# Substitutions in an antibody Fv against a Planctomycetota protein

The target is a Planctomycetota protein annotated as "Cytoplasmic", or possibly one domain of it.

Target sequence: MSFTFFDHTGDIAVNLSAPTAQGLFSTAALAFAEAISDTSRVEAKVTRPIRAFGDDLADVLNRFLTELLVIFDEERLLLPHVAIHELDEHGVTATAAGEKYDAERHEGRTELKAVTYHALKAEKTADGWRATVVFDV

Starting Fv, numbered sequentially along each chain: VH: QVQLQESGAEVMKPGASVKISCKATGYTSINNIIEWMKQRPGGGLEYIGEISPDDGETYYNEKFKGKATFTADTSSNTAYMQLSSLTSEDSAVYYCARYTHPGAYWGQGTTLTVSS VL: DIELTQSPATLSVTPGDSVSLSCRASQSIDDYLHWYQQKSHEPPRLLIKYANELMSGIPSRFSGSGSGTDFTLSINSVETEDFGMYFCGQRYTISRTFGGGTKLEIK

Modelled complex:
């Protein structure tokens, strides 16, 4: 349900926490969009399906965010509003909603080059779920 | 192995409400979303919507807003769909389903007959 | 909503024949098209996900192809247990929709 950015050797890192695993993934999608822009002005005008499969939950999270980056790079869509439909240790499917990115209206911040595996974790805790993700800039 | 067991057939009068249950067993997923579908005799399938029991988030197909209401009880792994203000158009078989990475699991169906 | 149009409505065949069932979407759904089989008094059974990924336990005589708007389910050498209804369904949008079905019946 929350995220905090911090500087990681010139790249951008985020710590994520949520009470549920699906909440962790939807929070991660919001954090990804917040790294690029001010999402408060992003309207849910278009949707895209997202799917990702991986070796464990952290790998699934990396690949999920990478799909959002690919969509942003190819279509210029900023999709902060995510509904999770399937999630297990090896896969996720979701519907992401937002609109075409407008750097002036959305107050662009940082260009993201990759969602890295550096220090990547996603794990259950006593009171919910936590993750750390590092974005290459 | 995931199995979905729905409640039994219902015969109802117009204007009444009914609550259909969907109990999941054999659970291994970290997310337990349940989808609901309607199938009229001789007709195709219609998606009603879905519920995430863990956080209570719901989505309703616009056609079924005001008709269907989803709830869930995580302690019993049971999802519910209430249909209100029944008419003959609501007579159908209702399925619950769960989609997972390895497969899709459907309940056996609940037949609803609304008879005047 | 995305409309799925299945054709033909009915296919009458003899066991051993090979058949193709068509599903056409009203707009591109990439590969987010699934195929289902439904026998009388049973729930639908997922055969193929994402246009061409055969589900575990489904015979290899079933295959799927297509992308965008035009999709095909093929059954090579129909067997007697294959008769029943076939539906396509899209999961591209959160408002899932299904086709009207193709009935596969014995000639």

All structures and outcomes here come from computational prediction, and none from an assay.

## The contacts around target Q22 and R51

According to the prediction, heavy D55L + light Y50E makes the Fv far worse at holding the target than the starting design, which remains the baseline. Heavy D55 hydrogen-bonds to target Q22, which leucine's side chain cannot do, and light Y50 rests against target R51. Glutamate might seem a natural partner for arginine, but it gives up the ring's broad surface. The variant has no reliable pose, so either substitution could be responsible.

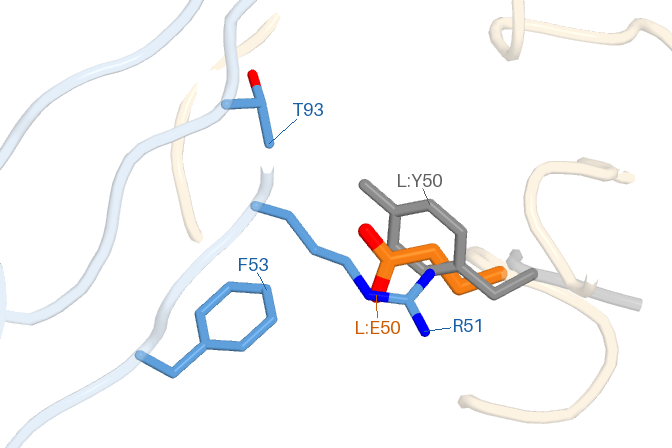
Light Y50E beside target R51, F53 and T93, with the old side chain gray, the new one orange and target residues blue. Throughout, dashed lines are the polar contacts of just the one model drawn; the text goes by what most predictions agree on, which may be fewer bonds.

Heavy S52L + light Y50D is, in a word, worse, and by a large predicted margin. This design also removes a hydrogen bond to target Q22, here from heavy S52, and replaces the ring beside target R51 with an acid. The model cannot place it with confidence, and the baseline stays.

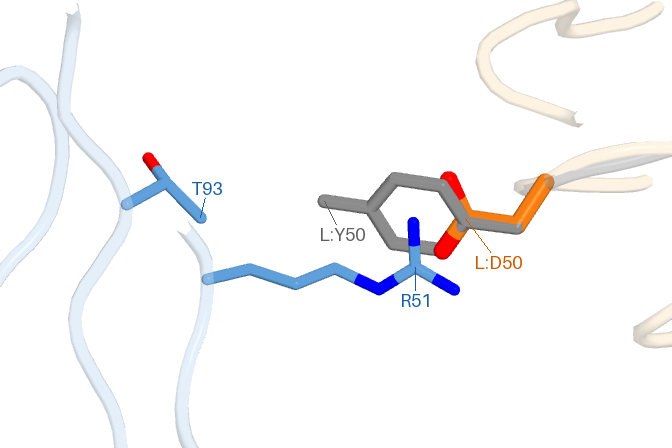
Light Y50D, laid onto the baseline pose, with target R51 and T93.

Predicted binding after light D31E + Y32K is far below that of the baseline. Light D31 forms a salt bridge with target R51, while light Y32 lies against target P49 and R51 and hydrogen-bonds to the arginine. Lysine could repel R51 and the longer acid could be misaligned, but no dependable pose emerges to check either idea.

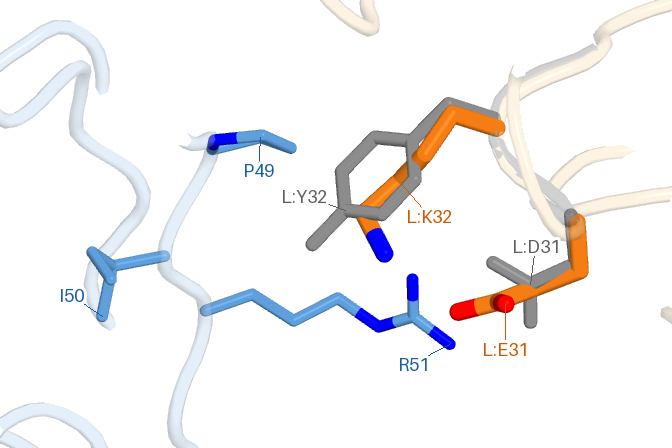
Light D31E + Y32K, laid onto the baseline pose, with target P49, I50 and R51.

## The heavy loops and light CDR-L1

The heavy D54S + P102S variant is set against the baseline, and its computed binding is inferior. Heavy D54 only grazes target T20 and Q22, and serine keeps just the brush with T20. Heavy P102 skims target D88, a contact that serine does not sustain. Such small losses explain little, though removing proline may loosen CDR-H3.

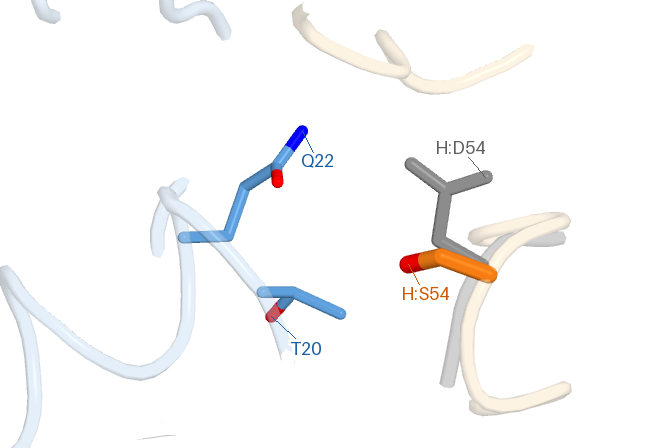
Heavy D54S with target T20 and Q22.

The heavy I33S + light D31E variant is modelled as a far worse binder than the baseline. Heavy I33 sits against target H85, and light D31 pairs with target R51. Neither replacement holds a steady contact, and the Fv shifts on the target. Keeping the negative charge does not preserve the salt bridge here, although the smaller side chain at heavy 33 could equally cause the move.

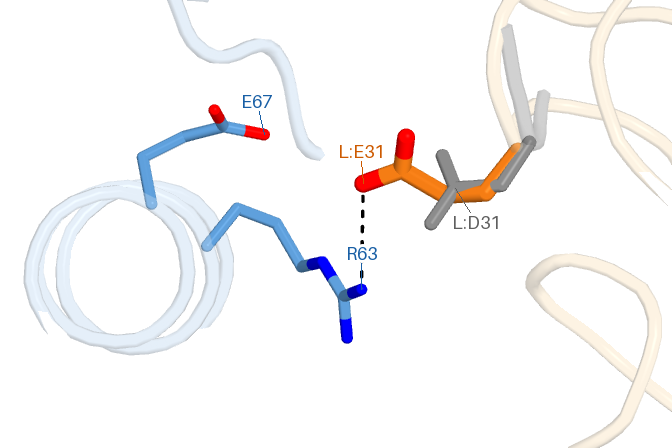
Light D31E, with the old binder laid onto the new pose, near target R63 and E67.

The prediction is that heavy S52D + light Y32H leaves the Fv much less able to hold the target. Aspartate puts a charge where heavy S52 bonds to target Q22, and histidine offers target P49 and R51 a smaller ring than tyrosine. With no trustworthy pose, both remain only possible causes.

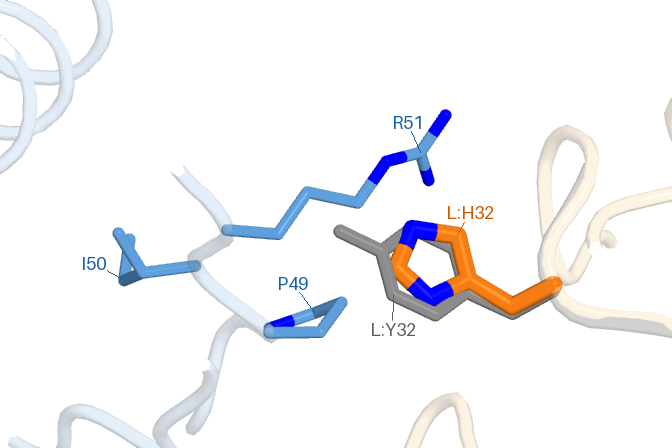
Light Y32H, laid onto the baseline pose, with target P49, I50 and R51.

For heavy I30Q + light Y32F, the one-word forecast is worse, and greatly so. Heavy I30 nestles among target A21, L57, L87 and D88, a mostly nonpolar patch that may suit an amide poorly. Phenylalanine keeps the ring at light 32 but lacks the hydroxyl that can bond to target R51. The pose is again uncertain, and the starting design is still the baseline.

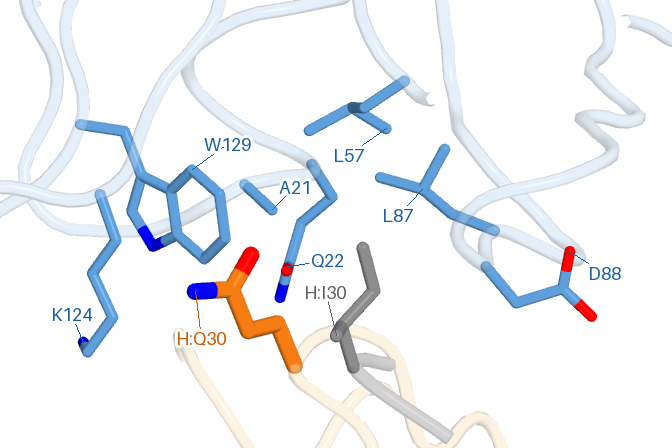
Heavy I30Q, laid onto the baseline pose, with target residues including A21, L57, L87, D88 and W129.

With heavy N31T + light Y32W, expected binding is better than the baseline's. Heavy T31 keeps asparagine's contacts with target Q22 and L87 and adds a hydrogen bond to the L87 backbone. Light W32 gives up the hydrogen bond to target R51, but its larger ring covers I50 and T93 as well as P49 and R51. Elsewhere, light I94 loses touch with target T95. Wider packing and the new backbone bond plausibly outweigh the losses, though their shares cannot be separated. Both substitutions enter the baseline.

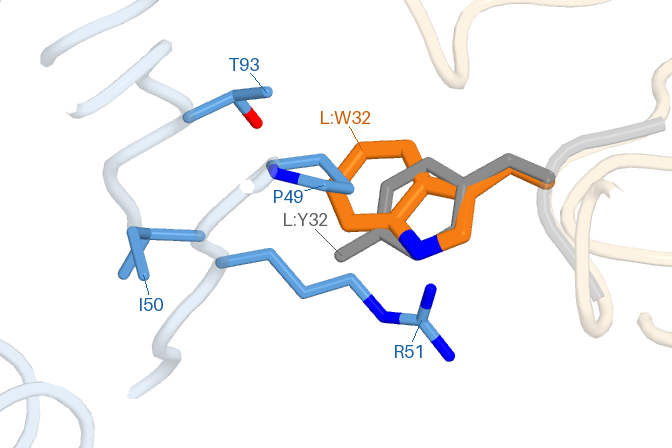
Light Y32W with target P49, I50, R51 and T93.

## Light CDR-L3 and the flanking loops

Set against this new baseline, light Y92L + R96T gives inferior predicted binding. Leucine still meets target P49, but threonine no longer reaches target H85 as light R96 does. H85 also loses its packing with heavy I33 and its hydrogen bond with heavy E50, while heavy E35 comes close to the like-charged target E86. Light Y50 gains a contact with target F53, which apparently cannot make up for the disruption around H85.

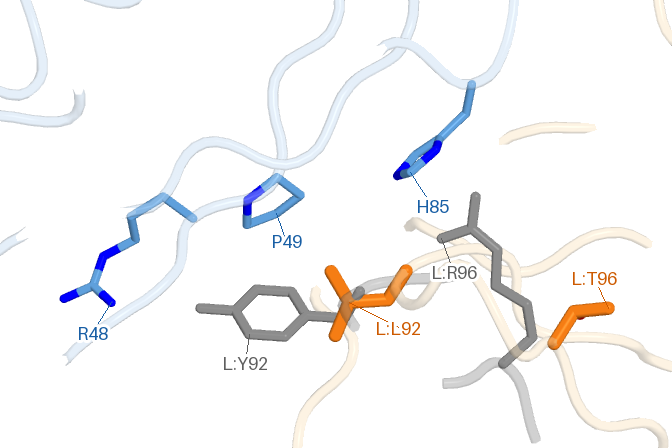
Light Y92L + R96T with target R48, P49 and H85.

The heavy Y27S + light Y50P variant is predicted to be a much poorer binder than the baseline. Heavy 27 has no stable contact before or after. At light 50, proline barely reaches target R51, against which tyrosine packs, and it also constrains the loop backbone. This makes light Y50P the likelier cause, although an indirect effect of heavy Y27S is possible.

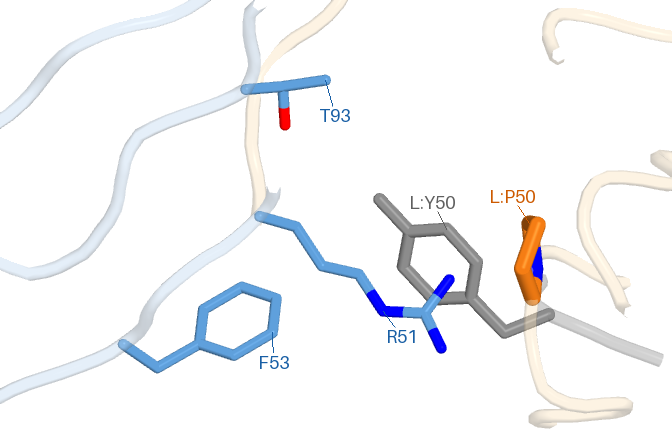
Light Y50P with target R51, F53 and T93.

According to the model, heavy Y27R + D55N makes the Fv about as good at holding the target as before. Heavy 27 still makes no steady contact. In this baseline heavy D55 only brushes target T20 and Q22, and the similarly sized asparagine still brushes Q22. Heavy T31 loses its packing on Q22 at little apparent cost. Neither substitution is carried forward.

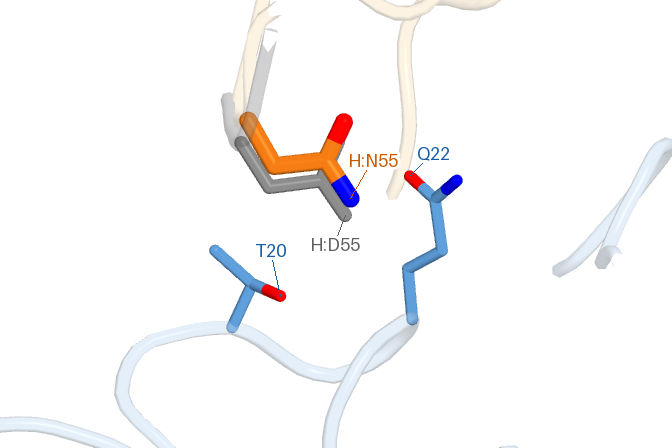
Heavy D55N with target T20 and Q22.

## The target strand from I84 to L87

Summed up in a word, the prediction for heavy I30S + Y99W is worse, by a wide margin. Heavy I30 now contacts target W129 along with A21, L57, L87 and D88. Serine keeps only the packing on D88 and hydrogen-bonds to the backbone of target L87 and E89. Heavy W99 lies against target E86 just as tyrosine does. Light Y50 picks up target F53, but the hydrogen bonds from heavy T31 to L87 and heavy S52 to Q22 disappear. The new polar contacts seem a poor exchange for the nonpolar packing, and the baseline stays.

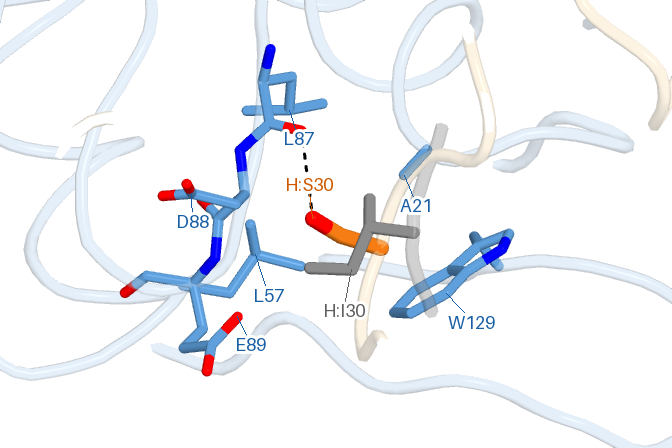
Heavy I30S with target A21, L57, L87, D88, E89 and W129.

Modelled binding after heavy I30L + I33N is better than that of the baseline. Leucine keeps all of isoleucine's packing partners, and its backbone now hydrogen-bonds to that of target L87. Heavy N33 trades packing on target H85 for hydrogen bonds to the backbone of I84 and H85. Heavy T31 gains contact with target E86 but loses its bond to L87, and a salt bridge between light R91 and E86 goes too. The gain may come from gripping the strand's backbone while keeping the nonpolar patch covered. Both substitutions are carried forward.

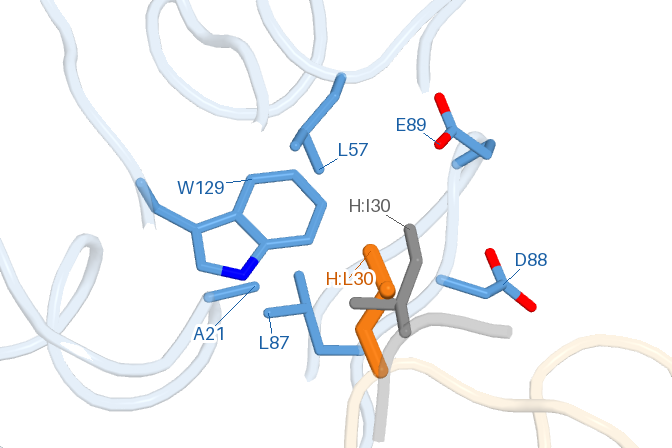
Heavy I30L with target A21, L57, L87, D88, E89 and W129.

When heavy Y99R + light R91K is compared with the updated baseline, its computed binding is inferior. Heavy R99 keeps tyrosine's packing on target E86 and adds a salt bridge. Light K91 settles against target H85, whereas arginine only skims P49 and E86. Heavy T31 regains its bond to target L87, while light W32 loses target T93. These mostly added contacts do not explain the decline, and the baseline stays.

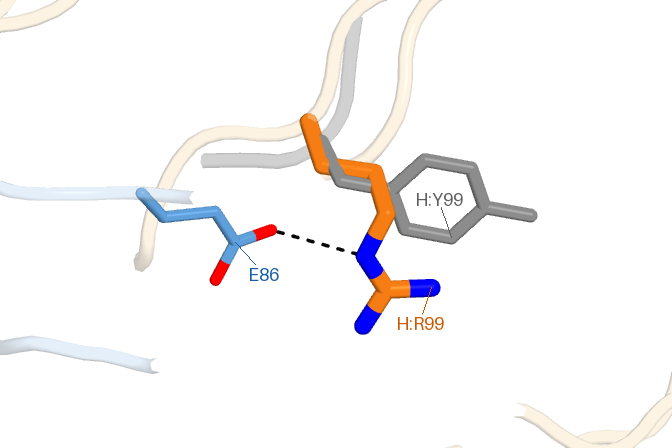
Heavy Y99R with target E86.

## The resulting interface

The best design carries heavy I30L + N31T + I33N and light Y32W. It has a confidently modelled interface and is predicted to bind far better than the start.

Final Fv: VH: QVQLQESGAEVMKPGASVKISCKATGYTSLTNNIEWMKQRPGGGLEYIGEISPDDGETYYNEKFKGKATFTADTSSNTAYMQLSSLTSEDSAVYYCARYTHPGAYWGQGTTLTVSS VL: DIELTQSPATLSVTPGDSVSLSCRASQSIDDWLHWYQQKSHEPPRLLIKYANELMSGIPSRFSGSGSGTDFTLSINSVETEDFGMYFCGQRYTISRTFGGGTKLEIK

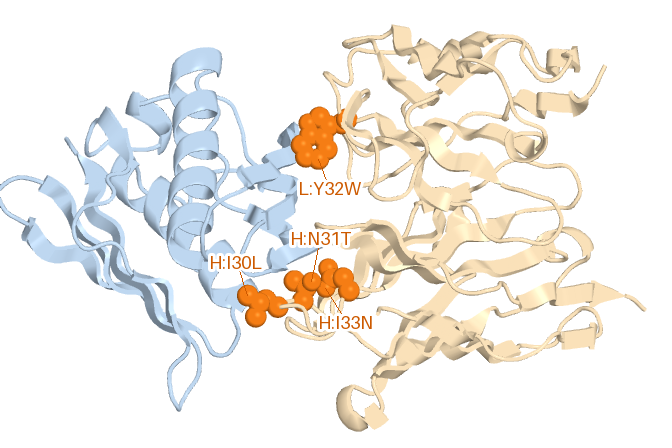
The whole final complex, with the target pale blue, the binder pale orange and side chains that differ from the start as orange spheres.

Because every design pairs two substitutions, the preference at any one position is an inference. Along target I84 to L87, the predictions favor hydrogen bonds to the backbone, supplied by heavy S29, the main chain of heavy L30 and the amide of heavy N33. Heavy 30 suits an aliphatic side chain that covers target A21, L57, L87 and W129, with threonine beside it at heavy 31. Around target P49 and R51, they favor tryptophan at light 32, tyrosine at light 50 and the short acid of light D31. They also favor keeping heavy E50 and light R96 near target H85, heavy Y99 on E86, and small polar residues at heavy 52 and 55 near Q22.

The predictions argue against polar replacements at heavy 30, against giving up the ring at light 50, and against assuming that a complementary charge or an extra salt bridge will help.